The target is an Imm33-like domain-containing protein from Streptomyces.

Target sequence: MIDRQRKLCLRVKASYLSVGNVEKIGVSKGVLEDPQWPIHGVRVKPERGTCGWYIWTGKHDPDDPDFFAPVHAKHLFEVRPDICDYLGMSPGWRFLIAPNHEDIWFDQDALKSDH

Starting nanobody, numbered sequentially along the chain: QVQLQESGGGLVQAGGSLRLSCAASGGTSRPDFMAWFRQAPGKAREFAAGIDLFYGSTDYEDSVKGRFTISRDNAKNTMYLQMNSLKPEDTAVYYCAALTFSLGGSIRDESKYKYWGKGTQVTVSS

Here is the predicted structure of the unmutated complex.
């Protein structure tokens, strides 16, 4: 897992920042149960107890205050090993993945304090 | 940083049509959402129409529904506003705005948008 994360970071020229097993990730409901494609991710600056990752499936509903729920990274890695390679990218990085599709880019707004 | 450039404003008679364009460029020129806000003389700037650039879903303020159509061309990073059946009350400066992503809150909320064009004047005469 760590070797694949570092190789991905080298490929896209991202800095590596590990995700601890007990750190929290914000996930939409479909990510853990019956995911739909595509999978979106953005890493914002970490806060206490979080690694900065927010992960969702399909269209985001910004009007739903419960759209994201916190999960421990260990649980996400167990359920969704297919996204783990992307999660070593440092804050500011975003991805959009689906079968036979990969889009990875840097978004400086993810480093700002208001989301 | 995202840079936004509006075009297509002008003077038109009531009942006429205009098409506004907004091109996005610069740093992270991949906003998730774009919107048109408008400001009539002496009034607060208000949401008119918005679009999710990936999924294509649209949102319209009630007074423009059925007359305005927002659309996108992702290859050009450009959003359009087709304005039909224009009325004198549509007279305003129209601003393009972009939001690279949102983790919560309404996309109609002006305060969420960090990138703004300079605006284009639309004047509808009787």
């Amino acid at each position: 897992m760590i070797d694949r994360q570092r190789k991905l970071c080298l490929r896209v020229k991202a800095s590596y920042l590990s995700v601890g097993n007990v750190e929290k990730i914000g996930v939409s409901k479909g990510v853990l149960e019956d995911p739909q494609w595509p999978i979106h991710g953005v890493r914002v600056k970490p806060e206490r107890g979080t690694c900065g990752w927010y992960i969702w499936t399909g269209k985001h509903d910004p009007d739903d205050p419960d759209f994201f729920a916190p999960v421990h990274a260990k649980h996400l890695f167990e359920v969704r090993p297919d996204i783990c390679d992307y999660l070593g990218m440092s804050p500011g990085w975003r991805f959009l993945i689906a079968p036979n599709h990969e889009d990875i880019w840097f978004d400086q707004d993810a480093l700002k304090s208001d989301h | 940083q995202v840079q936004l450039q509006e075009s297509g404003g002008g003077l038109v008679q009531a009942g006429g049509s205009l098409r506004l364009s907004c091109a996005a460029s610069g740093g992270t020129s991949r906003p998730d959402f774009m919107a048109w806000f408008r400001q009539a003389p002496g009034k607060a700037r208000e949401f008119a129409a918005g679009i999710d650039l990936f999924y294509g879903s649209t949102d319209y303020e009630d007074s423009v529904k059925g007359r305005f159509t927002i659309s996108r061309d992702n290859a050009k990073n450009t959003m359009y506003l087709q304005m039909n059946s224009l009325k004198p009350e549509d007279t305003a400066v129209y601003y393009c705005a972009a939001l690279t992503f949102s983790l919560g809150g309404s996309i109609r909320d002006e305060s969420k948008y960090k990138y703004w064009g300079k605006g284009t004047q639309v004047t509808v005469s009787s």

Every structure and binding effect described here is a computational prediction rather than a measurement.

The first mutant, Y55I+L103M, is a poorer predicted binder than the starting design. In CDR2, Y55 hydrogen-bonds to the target's H40 and G58 backbone, whereas isoleucine only rests against K59. In CDR3, methionine keeps the leucine's contacts with target Y54 and H115 but loses F68. Either swap could be responsible.

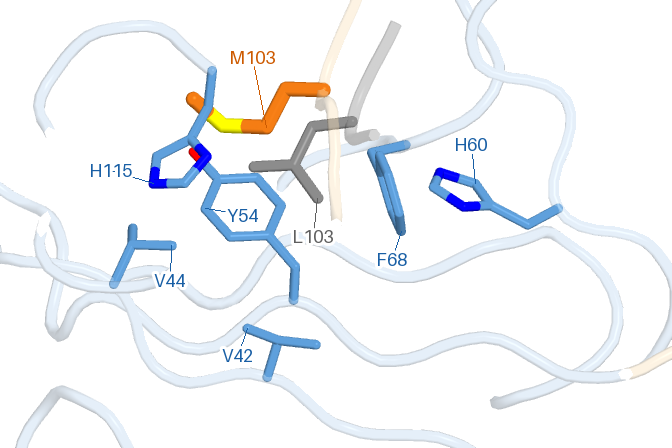
L103M near target Y54, F68 and H115, with the old side chain gray, the new one orange and target residues blue. Dashes in these pictures mark polar contacts in a single prediction; only those that persist from model to model count as bonds in the text.

S102T+G104K is expected to help, and it becomes the running best. Both swaps lie in CDR3. Threonine keeps the backbone hydrogen bond to target H60, and adds packing on P62 and a bond to the H115 backbone. K104 pairs its own backbone with that of H115, and the binder's L103 and S106 gain backbone bonds to target H60 and D63. Replacing a flexible glycine and adding a branched side chain may settle the loop.

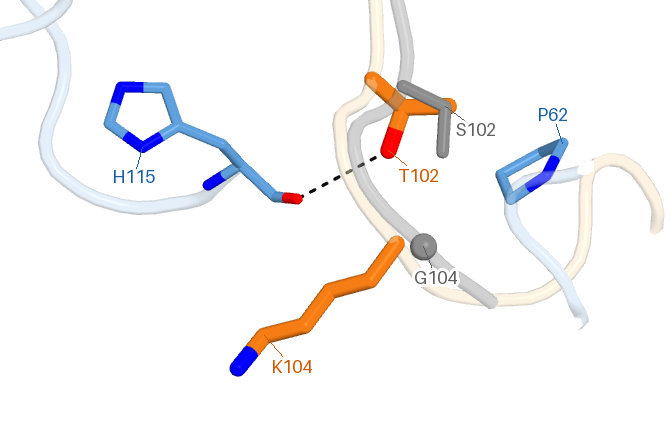
S102T+G104K beside target P62 and H115.

Y55F+L103I gives a much poorer predicted binder. Isoleucine retains all of leucine's contacts, so suspicion falls on position 55. Phenylalanine still lies against target G58 and K59, but without the hydroxyl it loses the bond to the G58 backbone and lets go of H40.

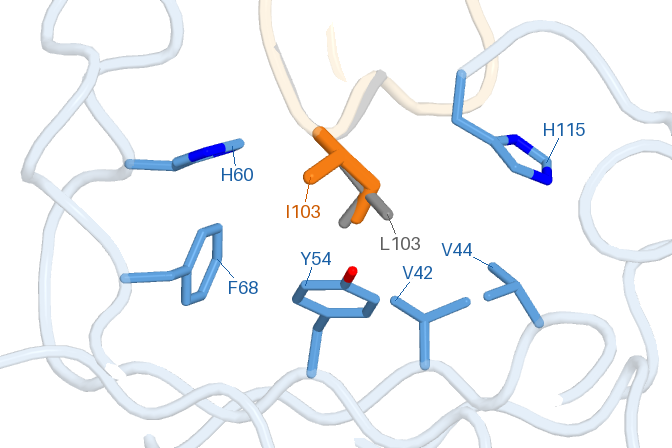
L103I among target Y54, H60, F68 and H115.

R30Y+Y115K is expected to hurt badly. In the running best, R30 of CDR1 forms a salt bridge with target D103 and lies against W105, while Y115 of CDR3 hydrogen-bonds to target D109 and packs against it. The mutant cannot be placed reliably on the target, so its new contacts are unknown.

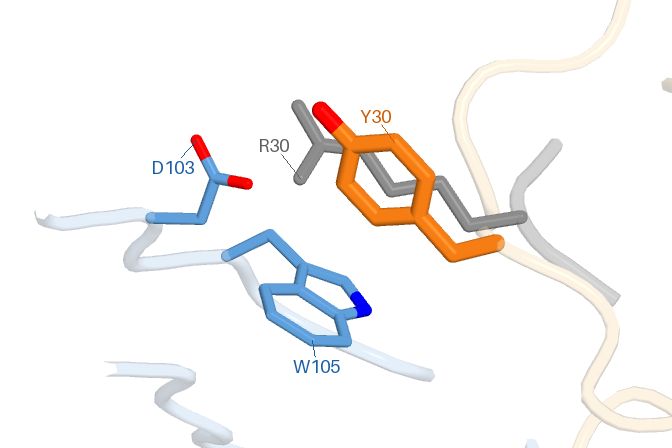
R30Y with target D103 and W105.

R30S+K104L is also a far poorer predicted binder. Serine gives up the arginine's hold on target D103 and W105, although the binder's S29 picks up the tryptophan. L104 trades the backbone bond to target H115 for contact with P65. The missing salt bridge is a plausible cause, but both swaps remove something.

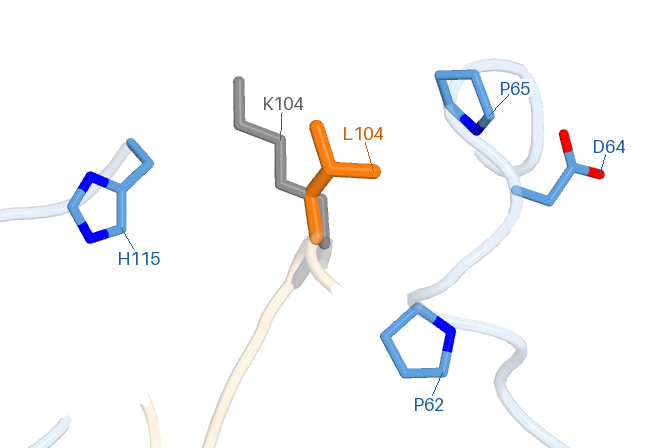
K104L near target P62, D64, P65 and H115.

With F33T+K104G, predicted binding is again much poorer. Position 33 in CDR1 has no lasting contact with the target before or after. Restoring glycine at 104 removes its bond to target H115, and the neighbouring backbone bonds to H60 and D63 go too. That fits a looser CDR3, though F33 may also support the binder's own structure.

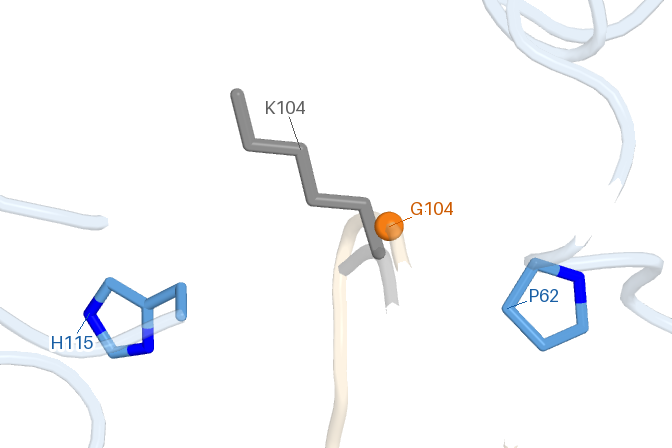
K104G beside target P62 and H115.

L103I+K114R is a better predicted binder, and both CDR3 swaps carry forward. Isoleucine again keeps leucine's packing against target Y54, F68 and H115. Arginine exchanges the lysine's salt bridge to target D114 for packing on the target's D109 and K112 and a bond to its S113 backbone. The binder's T100 also regains a bond to target D107. The contacts point to R114, without isolating it, and the tolerance of I103 strengthens the case against Y55F.

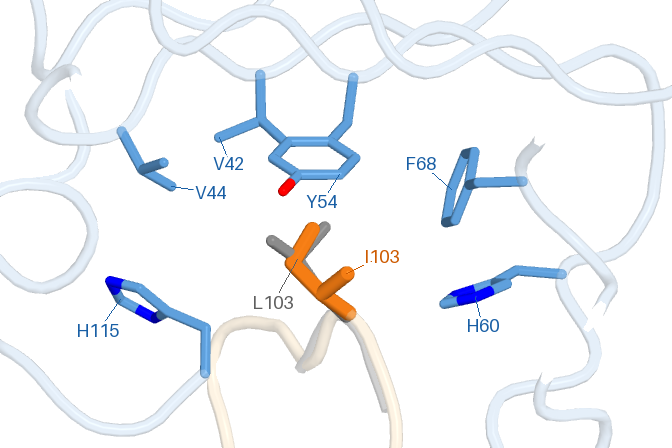
L103I with target V42, V44, Y54, F68 and H115.

Y55D+Y115I is expected to hurt severely. It removes the tyrosine that bonds to target H40 and G58 along with the one that bonds to D109. No dependable pose emerges, but neither replacement has tyrosine's combination of reach and a polar tip.

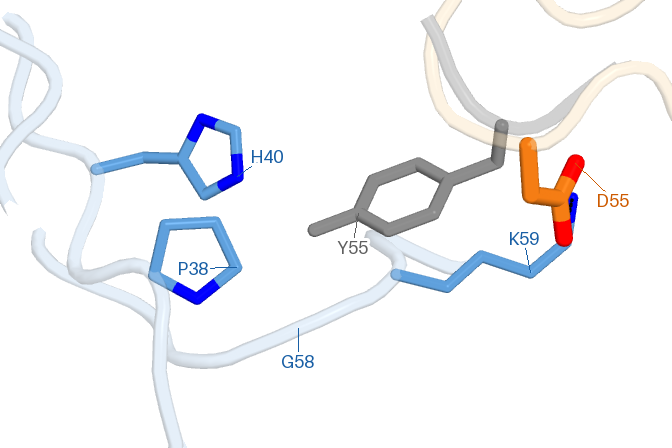
Y55D near target P38, H40, G58 and K59.

A much poorer predicted binder comes from R30E+Y55R, whose placement is also uncertain. In the running best's pose, glutamate would face the acidic target D103, and arginine would sit near the basic target K59. Repulsion could therefore compound the loss of the original contacts.

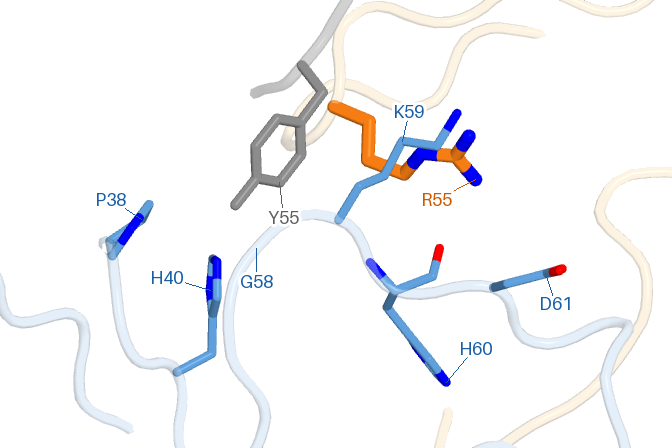
Y55R laid onto the earlier design's pose, with target H40, G58, K59 and D61.

S57K+F101D is expected to hurt greatly. S57 in CDR2 only grazes target K59, but F101 in CDR3 spreads across a broad target patch that includes V42, V44, R94 and A110. The mutant has no trustworthy pose. Aspartate probably suits that partly nonpolar patch badly, especially with target D107 and D109 alongside, and lysine near K59 may add to the cost.

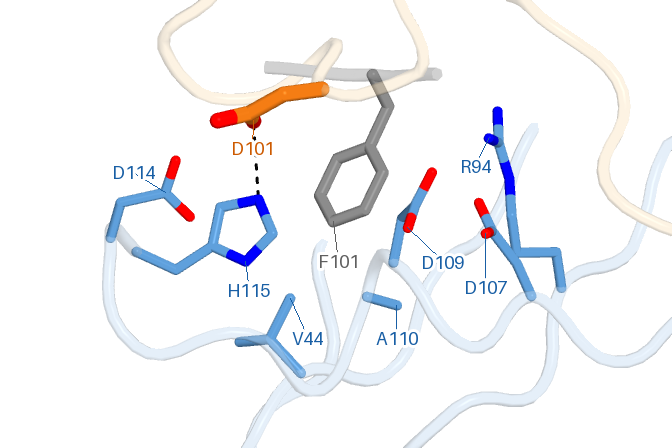
F101D among target V44, R94, D107, D109 and A110.

T100V+S106M, both in CDR3, makes a poorer predicted binder. Valine has threonine's shape and still touches target D109, but the hydrogen bonds to R94, D107 and D109 are gone. Methionine makes closer contact with target D63, and the binder's R114 rearranges into a salt bridge with D109. These gains apparently fail to pay for the lost polar bonds.

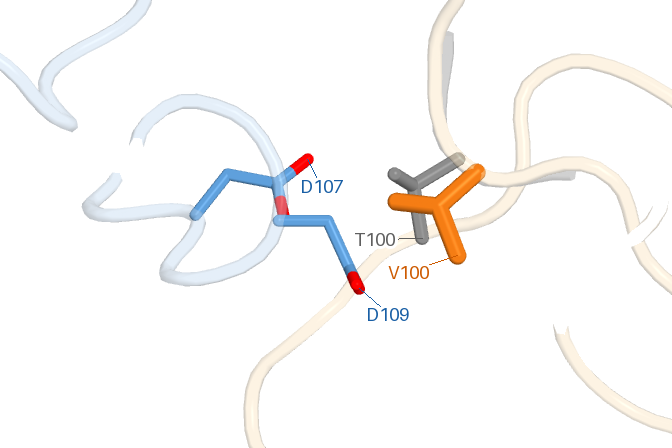
T100V beside target D107 and D109.

G105L+Y115A is expected to hurt substantially. Leucine preserves the backbone bond between CDR3 and target P62, while alanine abandons the tyrosine's contact with D109. The binder's T100 and F101 also lose hold of target R94. Truncating Y115 is the more obvious explanation, although replacing glycine could strain the loop.

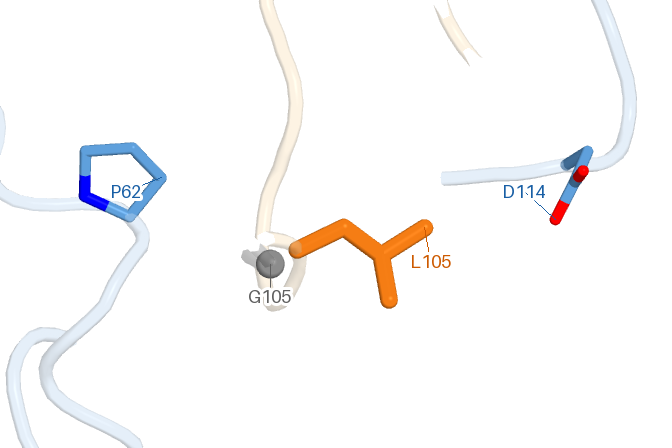
G105L with target P62 and D114.

Predicted binding is far poorer for R30E+Y55W. Glutamate makes no stable contact where arginine held target D103 and W105. Tryptophan covers target P38, G58 and K59 but makes none of tyrosine's hydrogen bonds, so a larger ring does not appear to offset the polar losses.

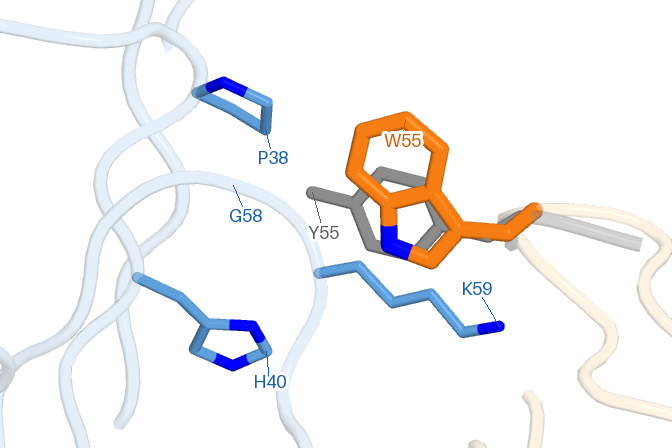
Y55W near target P38, H40, G58 and K59.

R30I+D32Y is a much poorer predicted binder as well. Isoleucine still lies on target W105 but cannot pair with D103, and tyrosine finds no steady partner where aspartate paired with target R94. CDR1 thus loses its salt bridges together, which suggests that complementary charge matters here without showing which pair matters more.

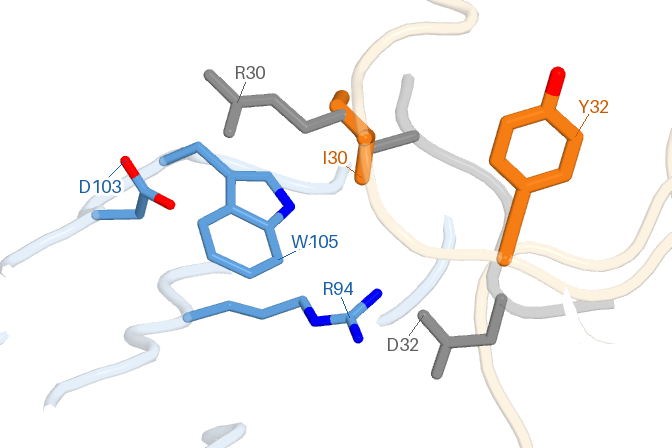
R30I+D32Y with target R94, D103 and W105.

T28G+Y115L is expected to hurt. Position 28 in CDR1 only brushes the target in either form. Leucine fails to keep the tyrosine's bond and packing at target D109, and the binder's R114 slips off that residue too, making Y115L the likelier cause.

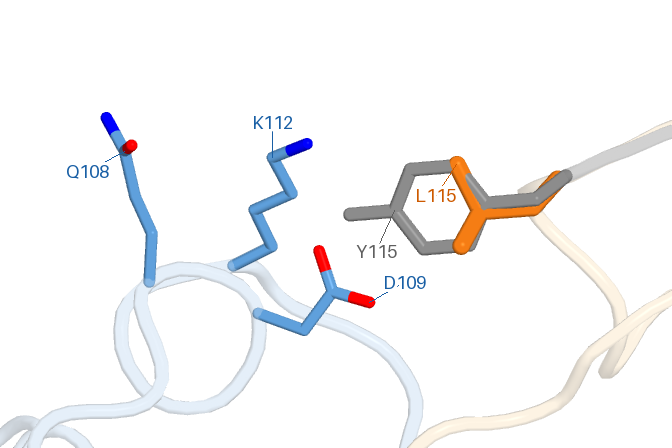
Y115L beside target Q108, D109 and K112.

D52T+S57F, in CDR2, yields a far poorer predicted binder. Both original residues only skim target K59. Threonine loses even that, while phenylalanine settles onto target G58 and K59, and the binder's Y55 loses its bonds to H40 and G58. The new ring seems to gain its packing by displacing a more valuable neighbour.

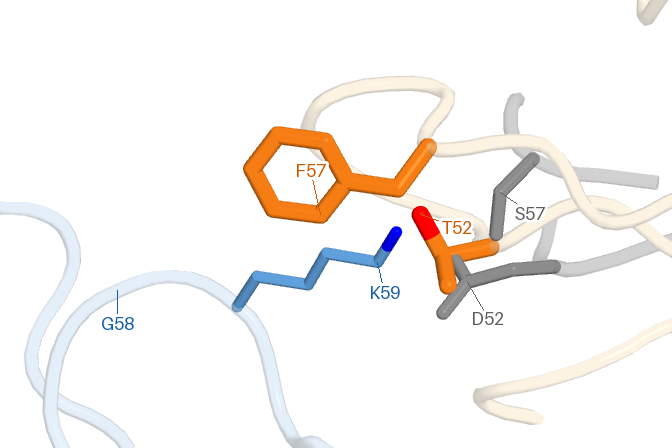
D52T+S57F near target G58 and K59.

P31L+L99K is expected to help and becomes the running best. Neither position, in CDR1 and CDR3 respectively, touches the target steadily before or after. Nearby, the binder's F101 shifts from target V44 to W56, its T100 trades bonds to target R94 and D109 for packing on D107, and its D32 approaches the like-charged D107. These contacts do not explain the gain, which may come from loop shape.

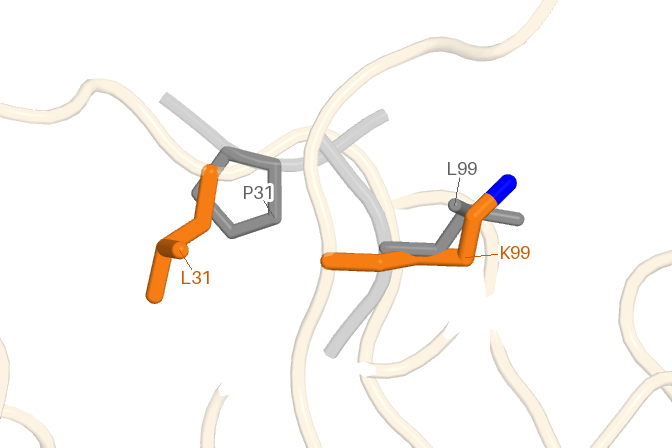
P31L+L99K, with no target residue close enough to draw.

The best design overall carries P31L+L99K+S102T+L103I+G104K+K114R. It is a much better predicted binder than the start, and its interface is modelled with confidence.

Final sequence: QVQLQESGGGLVQAGGSLRLSCAASGGTSRLDFMAWFRQAPGKAREFAAGIDLFYGSTDYEDSVKGRFTISRDNAKNTMYLQMNSLKPEDTAVYYCAAKTFTIKGSIRDESKYRYWGKGTQVTVSS

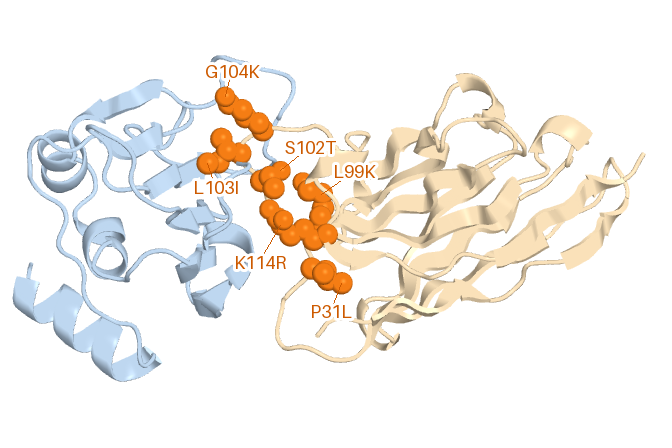
The whole final complex, with the target pale blue, the binder pale orange and side chains that differ from the start as orange spheres.

The predictions favor a binder that combines nonpolar packing with well-matched polar contacts. In CDR1, that means arginine at 30 for target D103 and W105, and aspartate at 32 for target R94. In CDR2, the untested F54 covers target P38 and L96, while position 55 favors tyrosine, whose hydroxyl can reach target H40 and the G58 backbone.

In CDR3, they favor threonine at 100 near target D107, an aromatic ring at 101 against target V42 and W56, and a branched nonpolar residue at 103 against target Y54, F68 and H115. Arginine at 114 and tyrosine at 115 serve the acidic target patch of D109 and D114. T102 with K104, and L31 with K99, are worth keeping as pairs, although none makes a steady target contact in the final model and their benefit may be indirect.

The swaps to avoid are those that break the CDR1 salt bridges, strip the hydroxyl from binder positions 55, 100 or 115, put a negative charge at 101, or crowd Y55 with a bulky residue at 57. Because the swaps come in pairs, these single-position preferences remain inferences, best supported at R30, Y55 and Y115, where every mutant carrying a replacement is a poorer predicted binder.